# Designing an antibody Fv against the phosphocarrier protein HPr

The target is the phosphocarrier protein HPr from Eubacteriales: MVKRKVVVVAKAGLHARPANLLTKEAQHFHSSVEISVGGSLYNAKSLIGILAAGVDCGTEIEVVCDGTDEKEACEAVTNLITGGMGE

The starting Fv, numbered sequentially along each chain: VH: QVQLQESGPGLVKPSETLSLTCTVSGFSVDYSNLHWVRQAPGKGLEWLGVIFSIGISLYNTPFTSRLTISVDTSKNQFSLKLSSVTAADTAVYYCARQRNTYLKHWGQGTLVTVSS VL: EIVLTQSPDFQSVTPKEKVTITCRASQSVGNGLHWYQQKPDQSPKLLIKHASTLVSGIPSRFSGSGSGTDFTLTINSLEAEDAATYYCQQGHSPLRTFGQGTKLEIK

Co-folded model of the target and the binder:
Amino acid sequence: MVKRKVVVVAKAGLHARPANLLTKEAQHFHSSVEISVGGSLYNAKSLIGILAAGVDCGTEIEVVCDGTDEKEACEAVTNLITGGMGE
Amino acid sequence: QVQLQESGPGLVKPSETLSLTCTVSGFSVDYSNLHWVRQAPGKGLEWLGVIFSIGISLYNTPFTSRLTISVDTSKNQFSLKLSSVTAADTAVYYCARQRNTYLKHWGQGTLVTVSS
Amino acid sequence: EIVLTQSPDFQSVTPKEKVTITCRASQSVGNGLHWYQQKPDQSPKLLIKHASTLVSGIPSRFSGSGSGTDFTLTINSLEAEDAATYYCQQGHSPLRTFGQGTKLEIK
Repeated sequence: MVKRKVVVVAKAGLHARPANLLTKEAQHFHSSVEISVGGSLYNAKSLIGILAAGVDCGTEIEVVCDGTDEKEACEAVTNLITGGMGE
Repeated sequence: QVQLQESGPGLVKPSETLSLTCTVSGFSVDYSNLHWVRQAPGKGLEWLGVIFSIGISLYNTPFTSRLTISVDTSKNQFSLKLSSVTAADTAVYYCARQRNTYLKHWGQGTLVTVSS
Repeated sequence: EIVLTQSPDFQSVTPKEKVTITCRASQSVGNGLHWYQQKPDQSPKLLIKHASTLVSGIPSRFSGSGSGTDFTLTINSLEAEDAATYYCQQGHSPLRTFGQGTKLEIK
């Protein structure tokens, strides 16, 4: 299990195109990928789950990855988030 | 300043379609999770559904066959249509904007009465 | 469906008393439980987010606690303006639900 805290910098937060990009990136990995917001876990491989989490720009979240490729998953997902997710 | 305002007919006949519009300002409907919640007279709050960015909607289970939530991005509005209404659908209808997983901003509410 | 059951349904209260309202979820919602106040003829107003975080501008006499399935809203010294109906709402499931409400009236 690997955990990393990151701040969402995309203007749209984890909505619209950023949510879709995050979900697609997370789905590339065998490990579970979750986003922790306020102590609640959300499946990053679920577009509806991410959209429903309502994560806005400026929110600190924790990326939680667990599995055979957990280090690669955590690095890829956190880099996508800190890189602004195409915004 | 975020504002939401419900509008639509206050009286709807049984078996017809209830249609409401929520006009918003201070934010874009494109990047928001937008909800409808209703409250029958003297009763509690009942969650109806949400429309997410990109146009995906989820509805409360009893309403899946009758409820449609849609967005008009050009007018910065979203709407509710509830078909085949009965007296049980008489309620104050609220539109609301989600932040995180809570409903932060609410419209004033509009009473819809279903009566012959 | 996650069912939220509040207790009590109704309570007649005196100013300055401590008031406790509970919300029990049919399954764990983690910290994804929020509290609202609704005064007569008004829209609901968010009081507490994530079980225990007081919303900016809400008086400090309001507090929340709990996690998982059992949650409590506390008003430590009730004021007359606190006469309202209180609702819990879970945000854990994309399908949101509200508790049935707890009405507080002033004696």

All structures and outcomes here are computed rather than measured, so the predicted effects on binding may be mistaken.

## 1. Heavy N33→Y / heavy L58→M / light R96→W

How does the starting design fare with these replacements in CDR-H1, CDR-H2 and CDR-L3?

The result is far inferior by the score, so the start remains the running best. Originally, heavy N33 and light R96 hydrogen-bond to the backbone of target L51 and A52, respectively, while heavy L58 rests against target I48. The altered Fv cannot be placed reliably on the target. Bulky rings may fit poorly where polar groups meet the backbone, but no single replacement can be blamed.

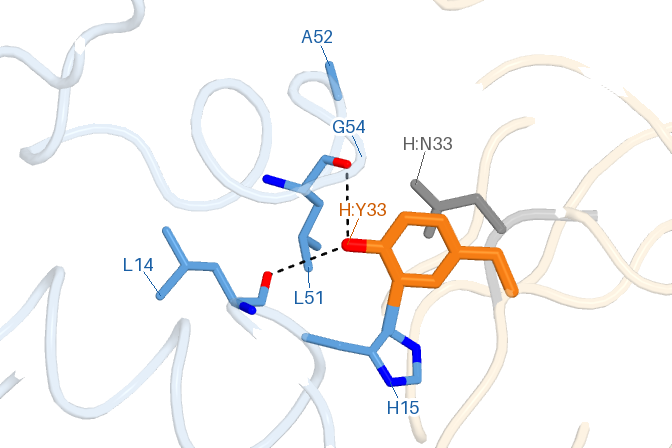
Heavy N33→Y, with the old side chain gray, the new one orange, and target residues including H15, L51 and A52 blue. Here and below, any dashes link polar atoms that lie close in one sampled model; the description keeps to bonds found in a majority of the models.

## 2. Heavy F52→Q

What happens when an amide replaces this aromatic ring in CDR-H2?

By the score, the design is inferior to the running best. Heavy F52 lies against target I48, L51 and A52. Glutamine retains packing only with L51 and hydrogen-bonds to the I48 backbone, while heavy S53 gains a bond to target H15. These polar gains apparently cannot repay the lost hydrophobic coverage.

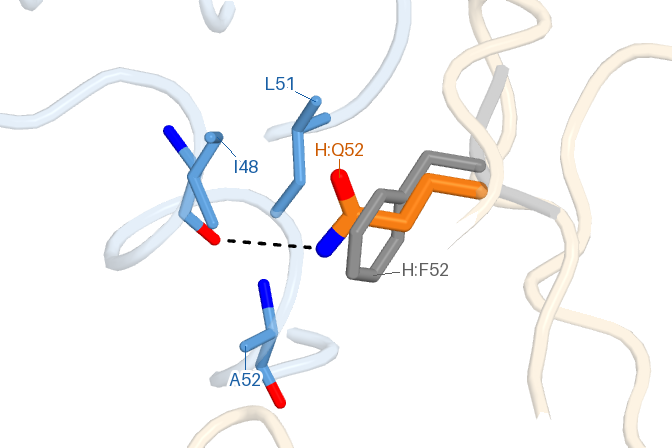
Heavy F52→Q beside target I48, L51 and A52.

## 3. Heavy I54→W

How does tryptophan compare with isoleucine at this CDR-H2 position?

They are about level by the score, and isoleucine stays. Both touch target A16, but tryptophan exchanges target L51 for R17 and N20, and heavy F52 loses target I48. The gains and losses seem to cancel.

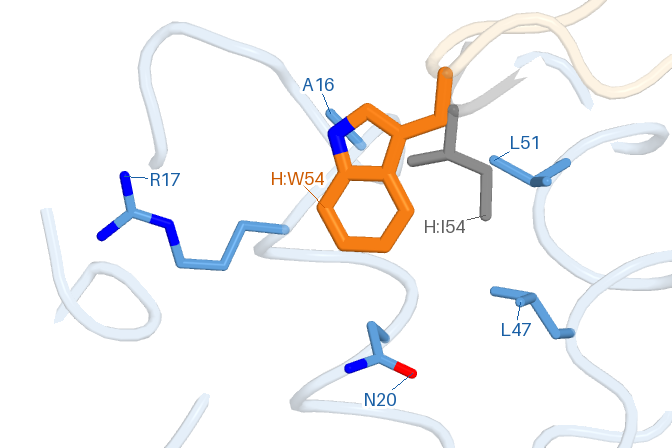
Heavy I54→W near target A16, R17, N20 and L51.

## 4. Heavy D30→T / heavy F52→H / heavy N100→V

What follows from a replacement in each heavy-chain CDR?

This design is inferior by the score and is set aside. Heavy D30 only grazes target A16, and threonine finds no lasting contact. Heavy H52 keeps target L51 but loses I48 and A52, while heavy V100 preserves the main-chain hydrogen bond to target G54. Reduced hydrophobic packing may outweigh new contacts elsewhere with target H15, G38 and S40, though the replacements are not separated.

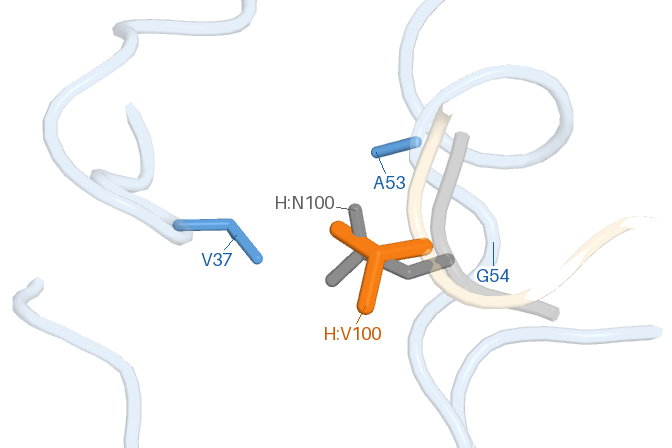
Heavy N100→V with target V37, A53 and G54.

## 5. Light G32→R

What does arginine do in place of this CDR-L1 glycine?

It leaves the score essentially unchanged, so glycine is retained. Light G32 merely brushes target S40, whereas arginine packs against target V37 and its loop neighbours gain hydrogen bonds to target G38 and S40. However, heavy Y31 loses target A12 and heavy N100 loses target G54, suggesting a trade between the chains.

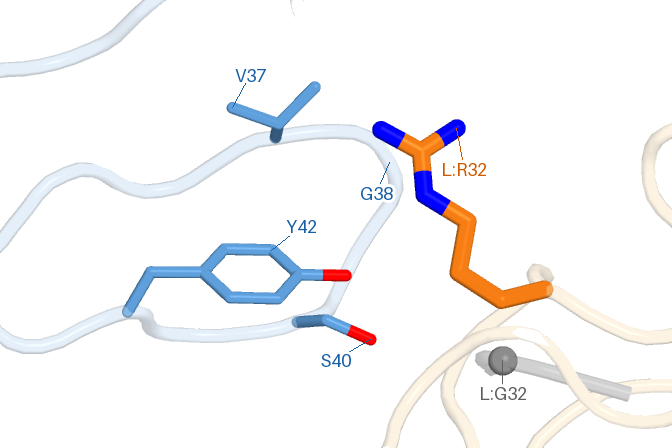
Light G32→R near target V37, G38, S40 and Y42.

## 6. Heavy Y31→V / heavy N33→Y / light N31→W

How does the Fv respond to these replacements in CDR-H1 and CDR-L1?

The design proves inferior by the score, and the start still stands. Heavy V31 keeps target A12 and adds H15. Heavy Y33 bonds to target H15 and packs against H15 and L51, giving up asparagine's bond to the L51 backbone. Light W31 firms up a faint contact with target G39. Elsewhere, heavy S53 and N100 lose their bonds to target A16 and G54. Losing hydrogen bonds to the target's backbone may be the combination's main cost.

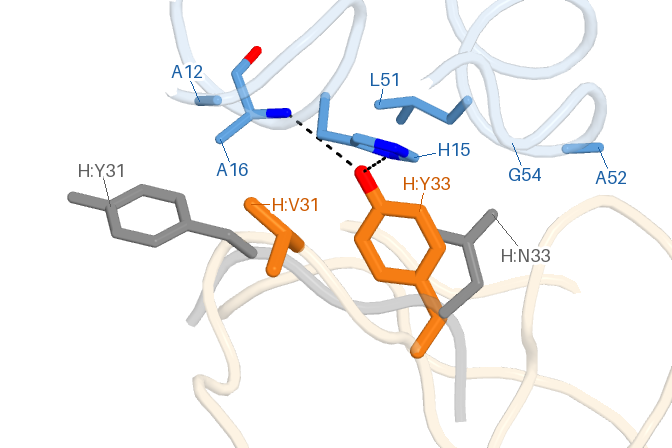
Heavy N33→Y / heavy Y31→V with target A12, H15, A16 and L51.

## 7. Light G30→Q

What comes of giving this CDR-L1 position a glutamine?

The design is superior by the score and becomes the running best. Glycine has no stable contact, but glutamine lies against target S40 and hydrogen-bonds to the backbone of target L41. The backbones of light N31 and G32 also bond to S40, and light H50 meets target G38. A long, flexible side chain with an amide tip seems well suited to reaching this strand.

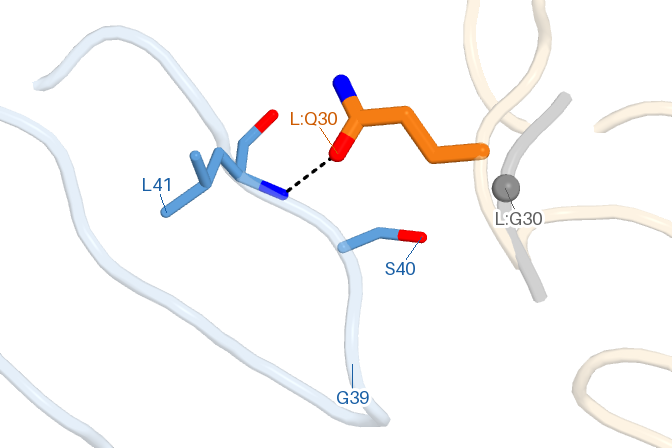
Light G30→Q beside target G39, S40 and L41.

## 8. Light V55→E

What is the effect of a negative charge here in CDR-L2?

The design is comparable to the running best by the score, and valine stays. Neither residue holds a contact with the target, which probably explains the indifference.

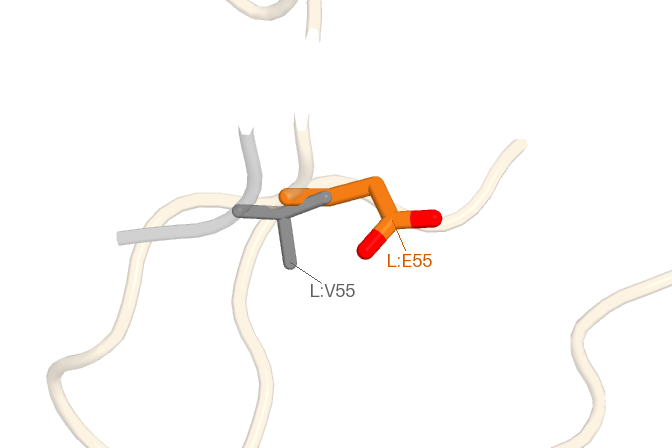
Light V55→E, with no target residue near enough to draw.

## 9. Light Q30→W

How does tryptophan perform in place of the new CDR-L1 glutamine?

It is inferior by the score, so glutamine carries forward. Tryptophan packs against target S40 and L41 but lacks the hydrogen bond to the L41 backbone. Light N31 gains bonds to target G38 and S40, while light H50 loses G38. The strand appears to favor glutamine's bond over a broad ring.

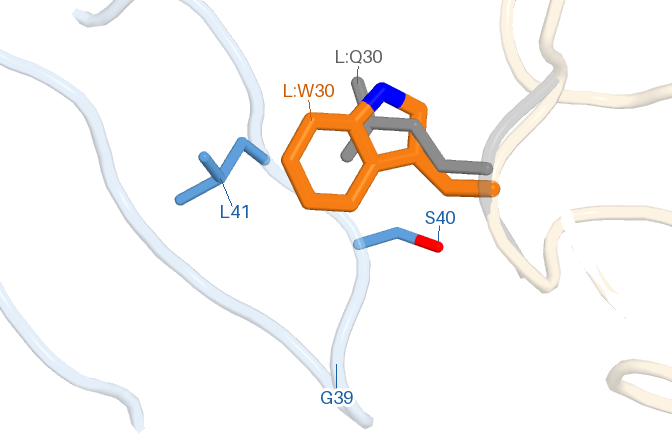
Light Q30→W beside target G39, S40 and L41.

## 10. Heavy I56→G

What happens when this CDR-H2 side chain is removed?

By the score the design is inferior, and isoleucine is kept. Heavy I56 rests on target I48, whereas glycine makes no lasting contact. Lost hydrophobic packing is the likely cause, perhaps alongside a more flexible loop.

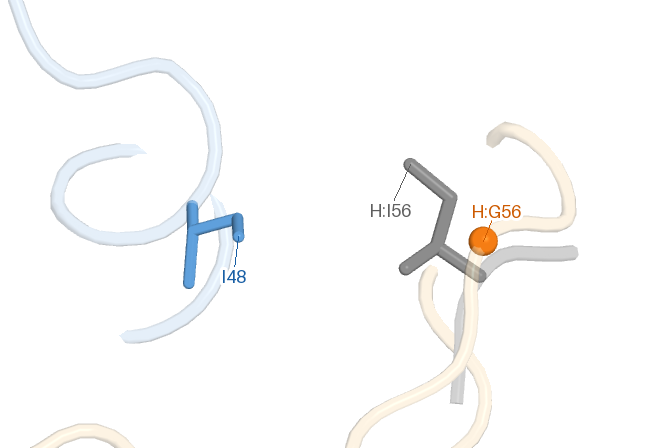
Heavy I56→G with target I48.

## 11. Heavy I54→F

How does phenylalanine fare at this CDR-H2 site?

It roughly ties with the running best and is not adopted. The ring keeps target A16 and swaps L51 for N20. Heavy S53 gains packing against A16, while heavy F52 loses target I48. As with tryptophan, extra bulk seems only to redistribute contacts.

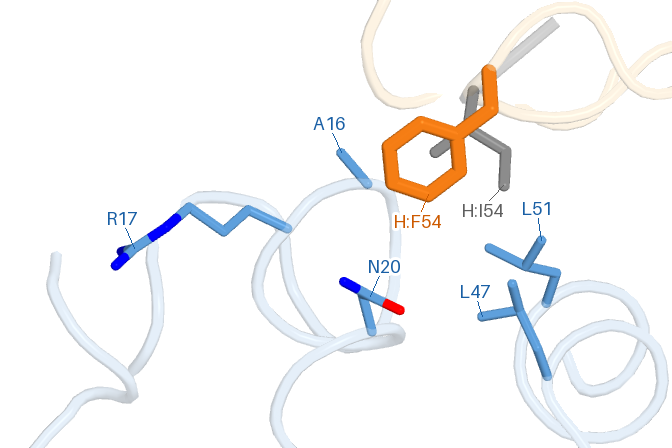
Heavy I54→F near target A16, N20 and L51.

## 12. Heavy R99→K

How does lysine compare with arginine in CDR-H3?

The score is about the same, and arginine remains. Either forms a salt bridge with target D56, suggesting that both positively charged groups suit this spot.

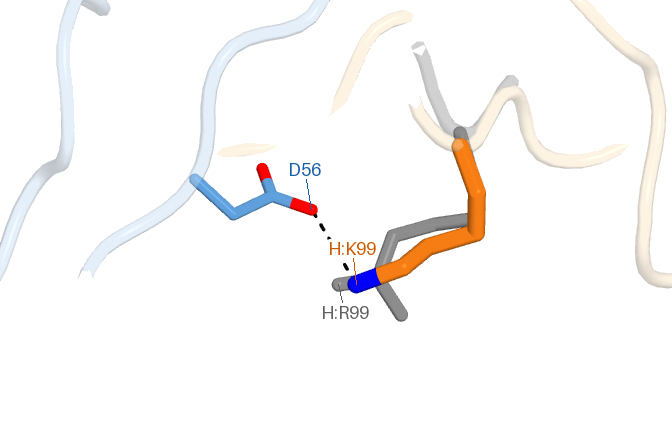
Heavy R99→K with target D56.

## 13. Heavy T101→Q / light N31→L / light S93→D

What do these replacements in CDR-H3, CDR-L1 and CDR-L3 do together?

They give a design that is superior by the score, and all enter the running best. Heavy T101 packs against target Y42 and A53, whereas the longer glutamine reaches target V37 and bonds to the A53 backbone. Neighbouring heavy N100 gains hydrogen bonds to target D56 and T59.

Light L31 still touches target G39, although it and light G32 lose their backbone bonds to target S40. Light position 93 has no stable contact before or after. The richer CDR-H3 network plausibly explains the gain, but no replacement is tested alone.

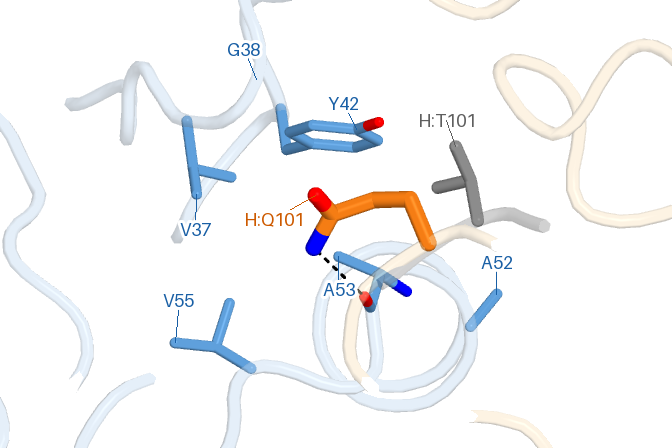
Heavy T101→Q near target V37, Y42 and A53.

## 14. Heavy D30→S

What follows from removing this negative charge in CDR-H1?

The design is on a par with the running best, which keeps aspartate. Neither side chain steadily engages the target, so the charge probably matters little.

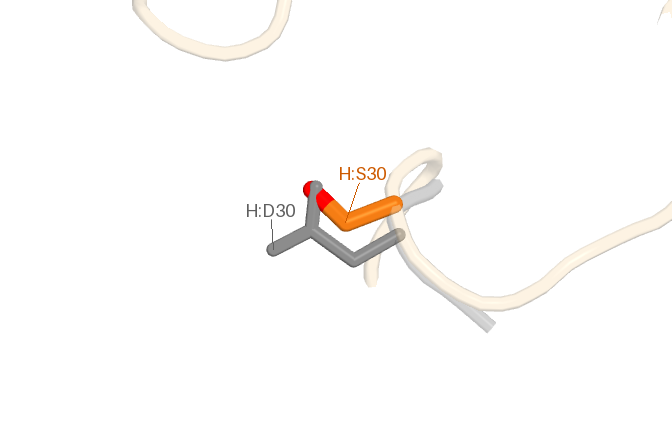
Heavy D30→S, with no target residue close enough to show.

## 15. Heavy F52→L

How does leucine do in place of the CDR-H2 phenylalanine?

The two are nearly equal by the score, and phenylalanine stays. In this background both pack against target L51 and A52. Light P94 loses target I48, while other heavy-chain residues gain contacts with target H15, A16 and A53. Alongside the glutamine and histidine designs, this suggests that hydrophobicity matters more here than aromaticity.

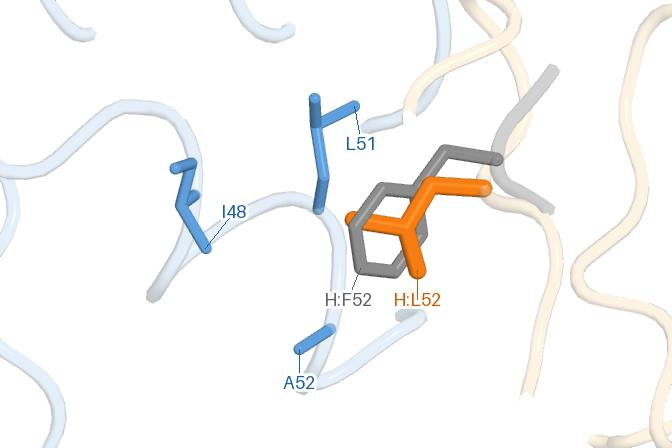
Heavy F52→L beside target I48, L51 and A52.

## 16. Light H92→K

What happens when lysine replaces this CDR-L3 histidine?

Superior by the score, this design takes over as the running best. Histidine only skims target S40, L41 and Y42. Lysine packs against S40 and Y42 and hydrogen-bonds to the L41 backbone, probably helped by its reach and flexibility. Light L31 and G32 regain their backbone bonds to S40, and heavy Q101 adds packing against target A53.

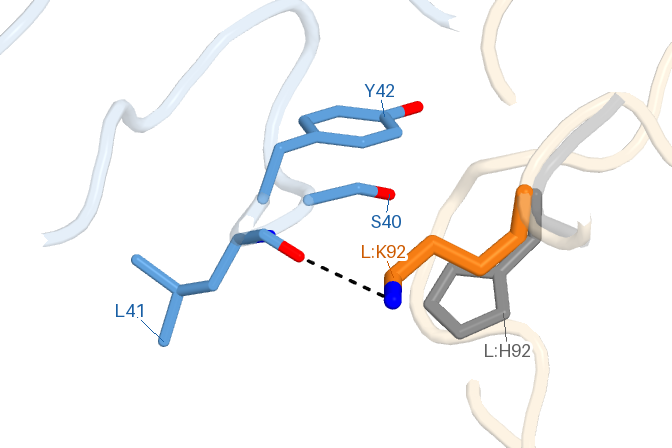
Light H92→K with target S40, L41 and Y42.

## 17. Heavy N100→I

What is the effect of a branched hydrophobic side chain at this CDR-H3 position?

The design is inferior by the score, so asparagine is retained. Isoleucine keeps the main-chain bond to target G54 and touches target V37, but forfeits asparagine's hydrogen bonds to target D56 and T59. Heavy Q101 also shifts from target A53 toward Y42 and the V37 backbone. The new packing apparently cannot replace the polar network.

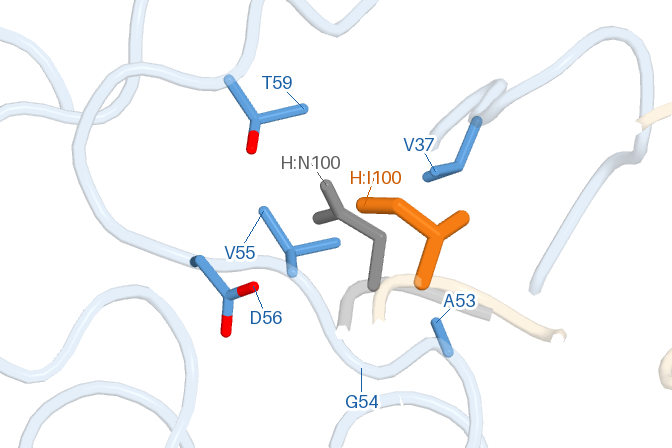
Heavy N100→I near target V37, G54, D56 and T59.

## The final design and what HPr wants

The overall best is design 16, far superior to the start by the score and with a confidently predicted interface. It carries heavy T101→Q / light G30→Q / light N31→L / light H92→K / light S93→D.

Its sequence: VH: QVQLQESGPGLVKPSETLSLTCTVSGFSVDYSNLHWVRQAPGKGLEWLGVIFSIGISLYNTPFTSRLTISVDTSKNQFSLKLSSVTAADTAVYYCARQRNQYLKHWGQGTLVTVSS VL: EIVLTQSPDFQSVTPKEKVTITCRASQSVQLGLHWYQQKPDQSPKLLIKHASTLVSGIPSRFSGSGSGTDFTLTINSLEAEDAATYYCQQGKDPLRTFGQGTKLEIK

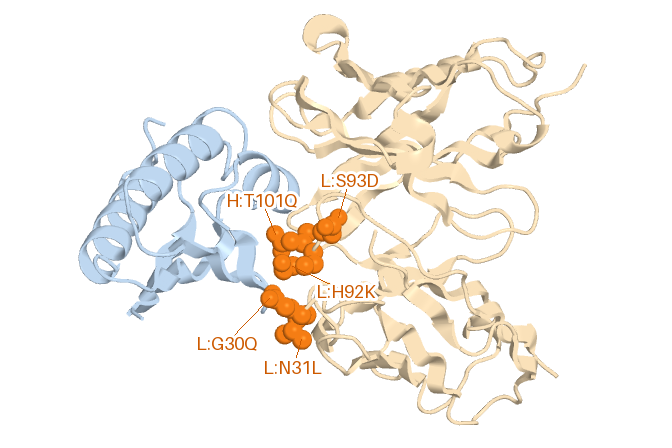
The whole final complex, with the target pale blue, the binder pale orange and side chains that differ from the start as orange spheres.

The predictions favor hydrophobic cover over the target's helical I48, L51 and A52: phenylalanine or leucine at heavy 52 and isoleucine at heavy 56, with light P94 alongside. Heavy 54 accepts isoleucine or an aromatic ring. Around this patch, heavy N33, heavy Q98 and light R96 supply modelled hydrogen bonds to the target's backbone.

At the target's S40–Y42 strand, the predictions favor long polar side chains that reach the L41 backbone, namely glutamine at light 30 and lysine at light 92. In CDR-H3, they support arginine or lysine at heavy 99 facing target D56, and asparagine at heavy 100 bonding to target D56 and T59. Glutamine at heavy 101 is supported only as part of a combination.

The predictions disfavor a polar residue at heavy 52, glycine at heavy 56, a branched hydrophobe at heavy 100 and tryptophan in place of light Q30. Large aromatics at heavy 33 and light 96 also look risky, although they appear only alongside other replacements.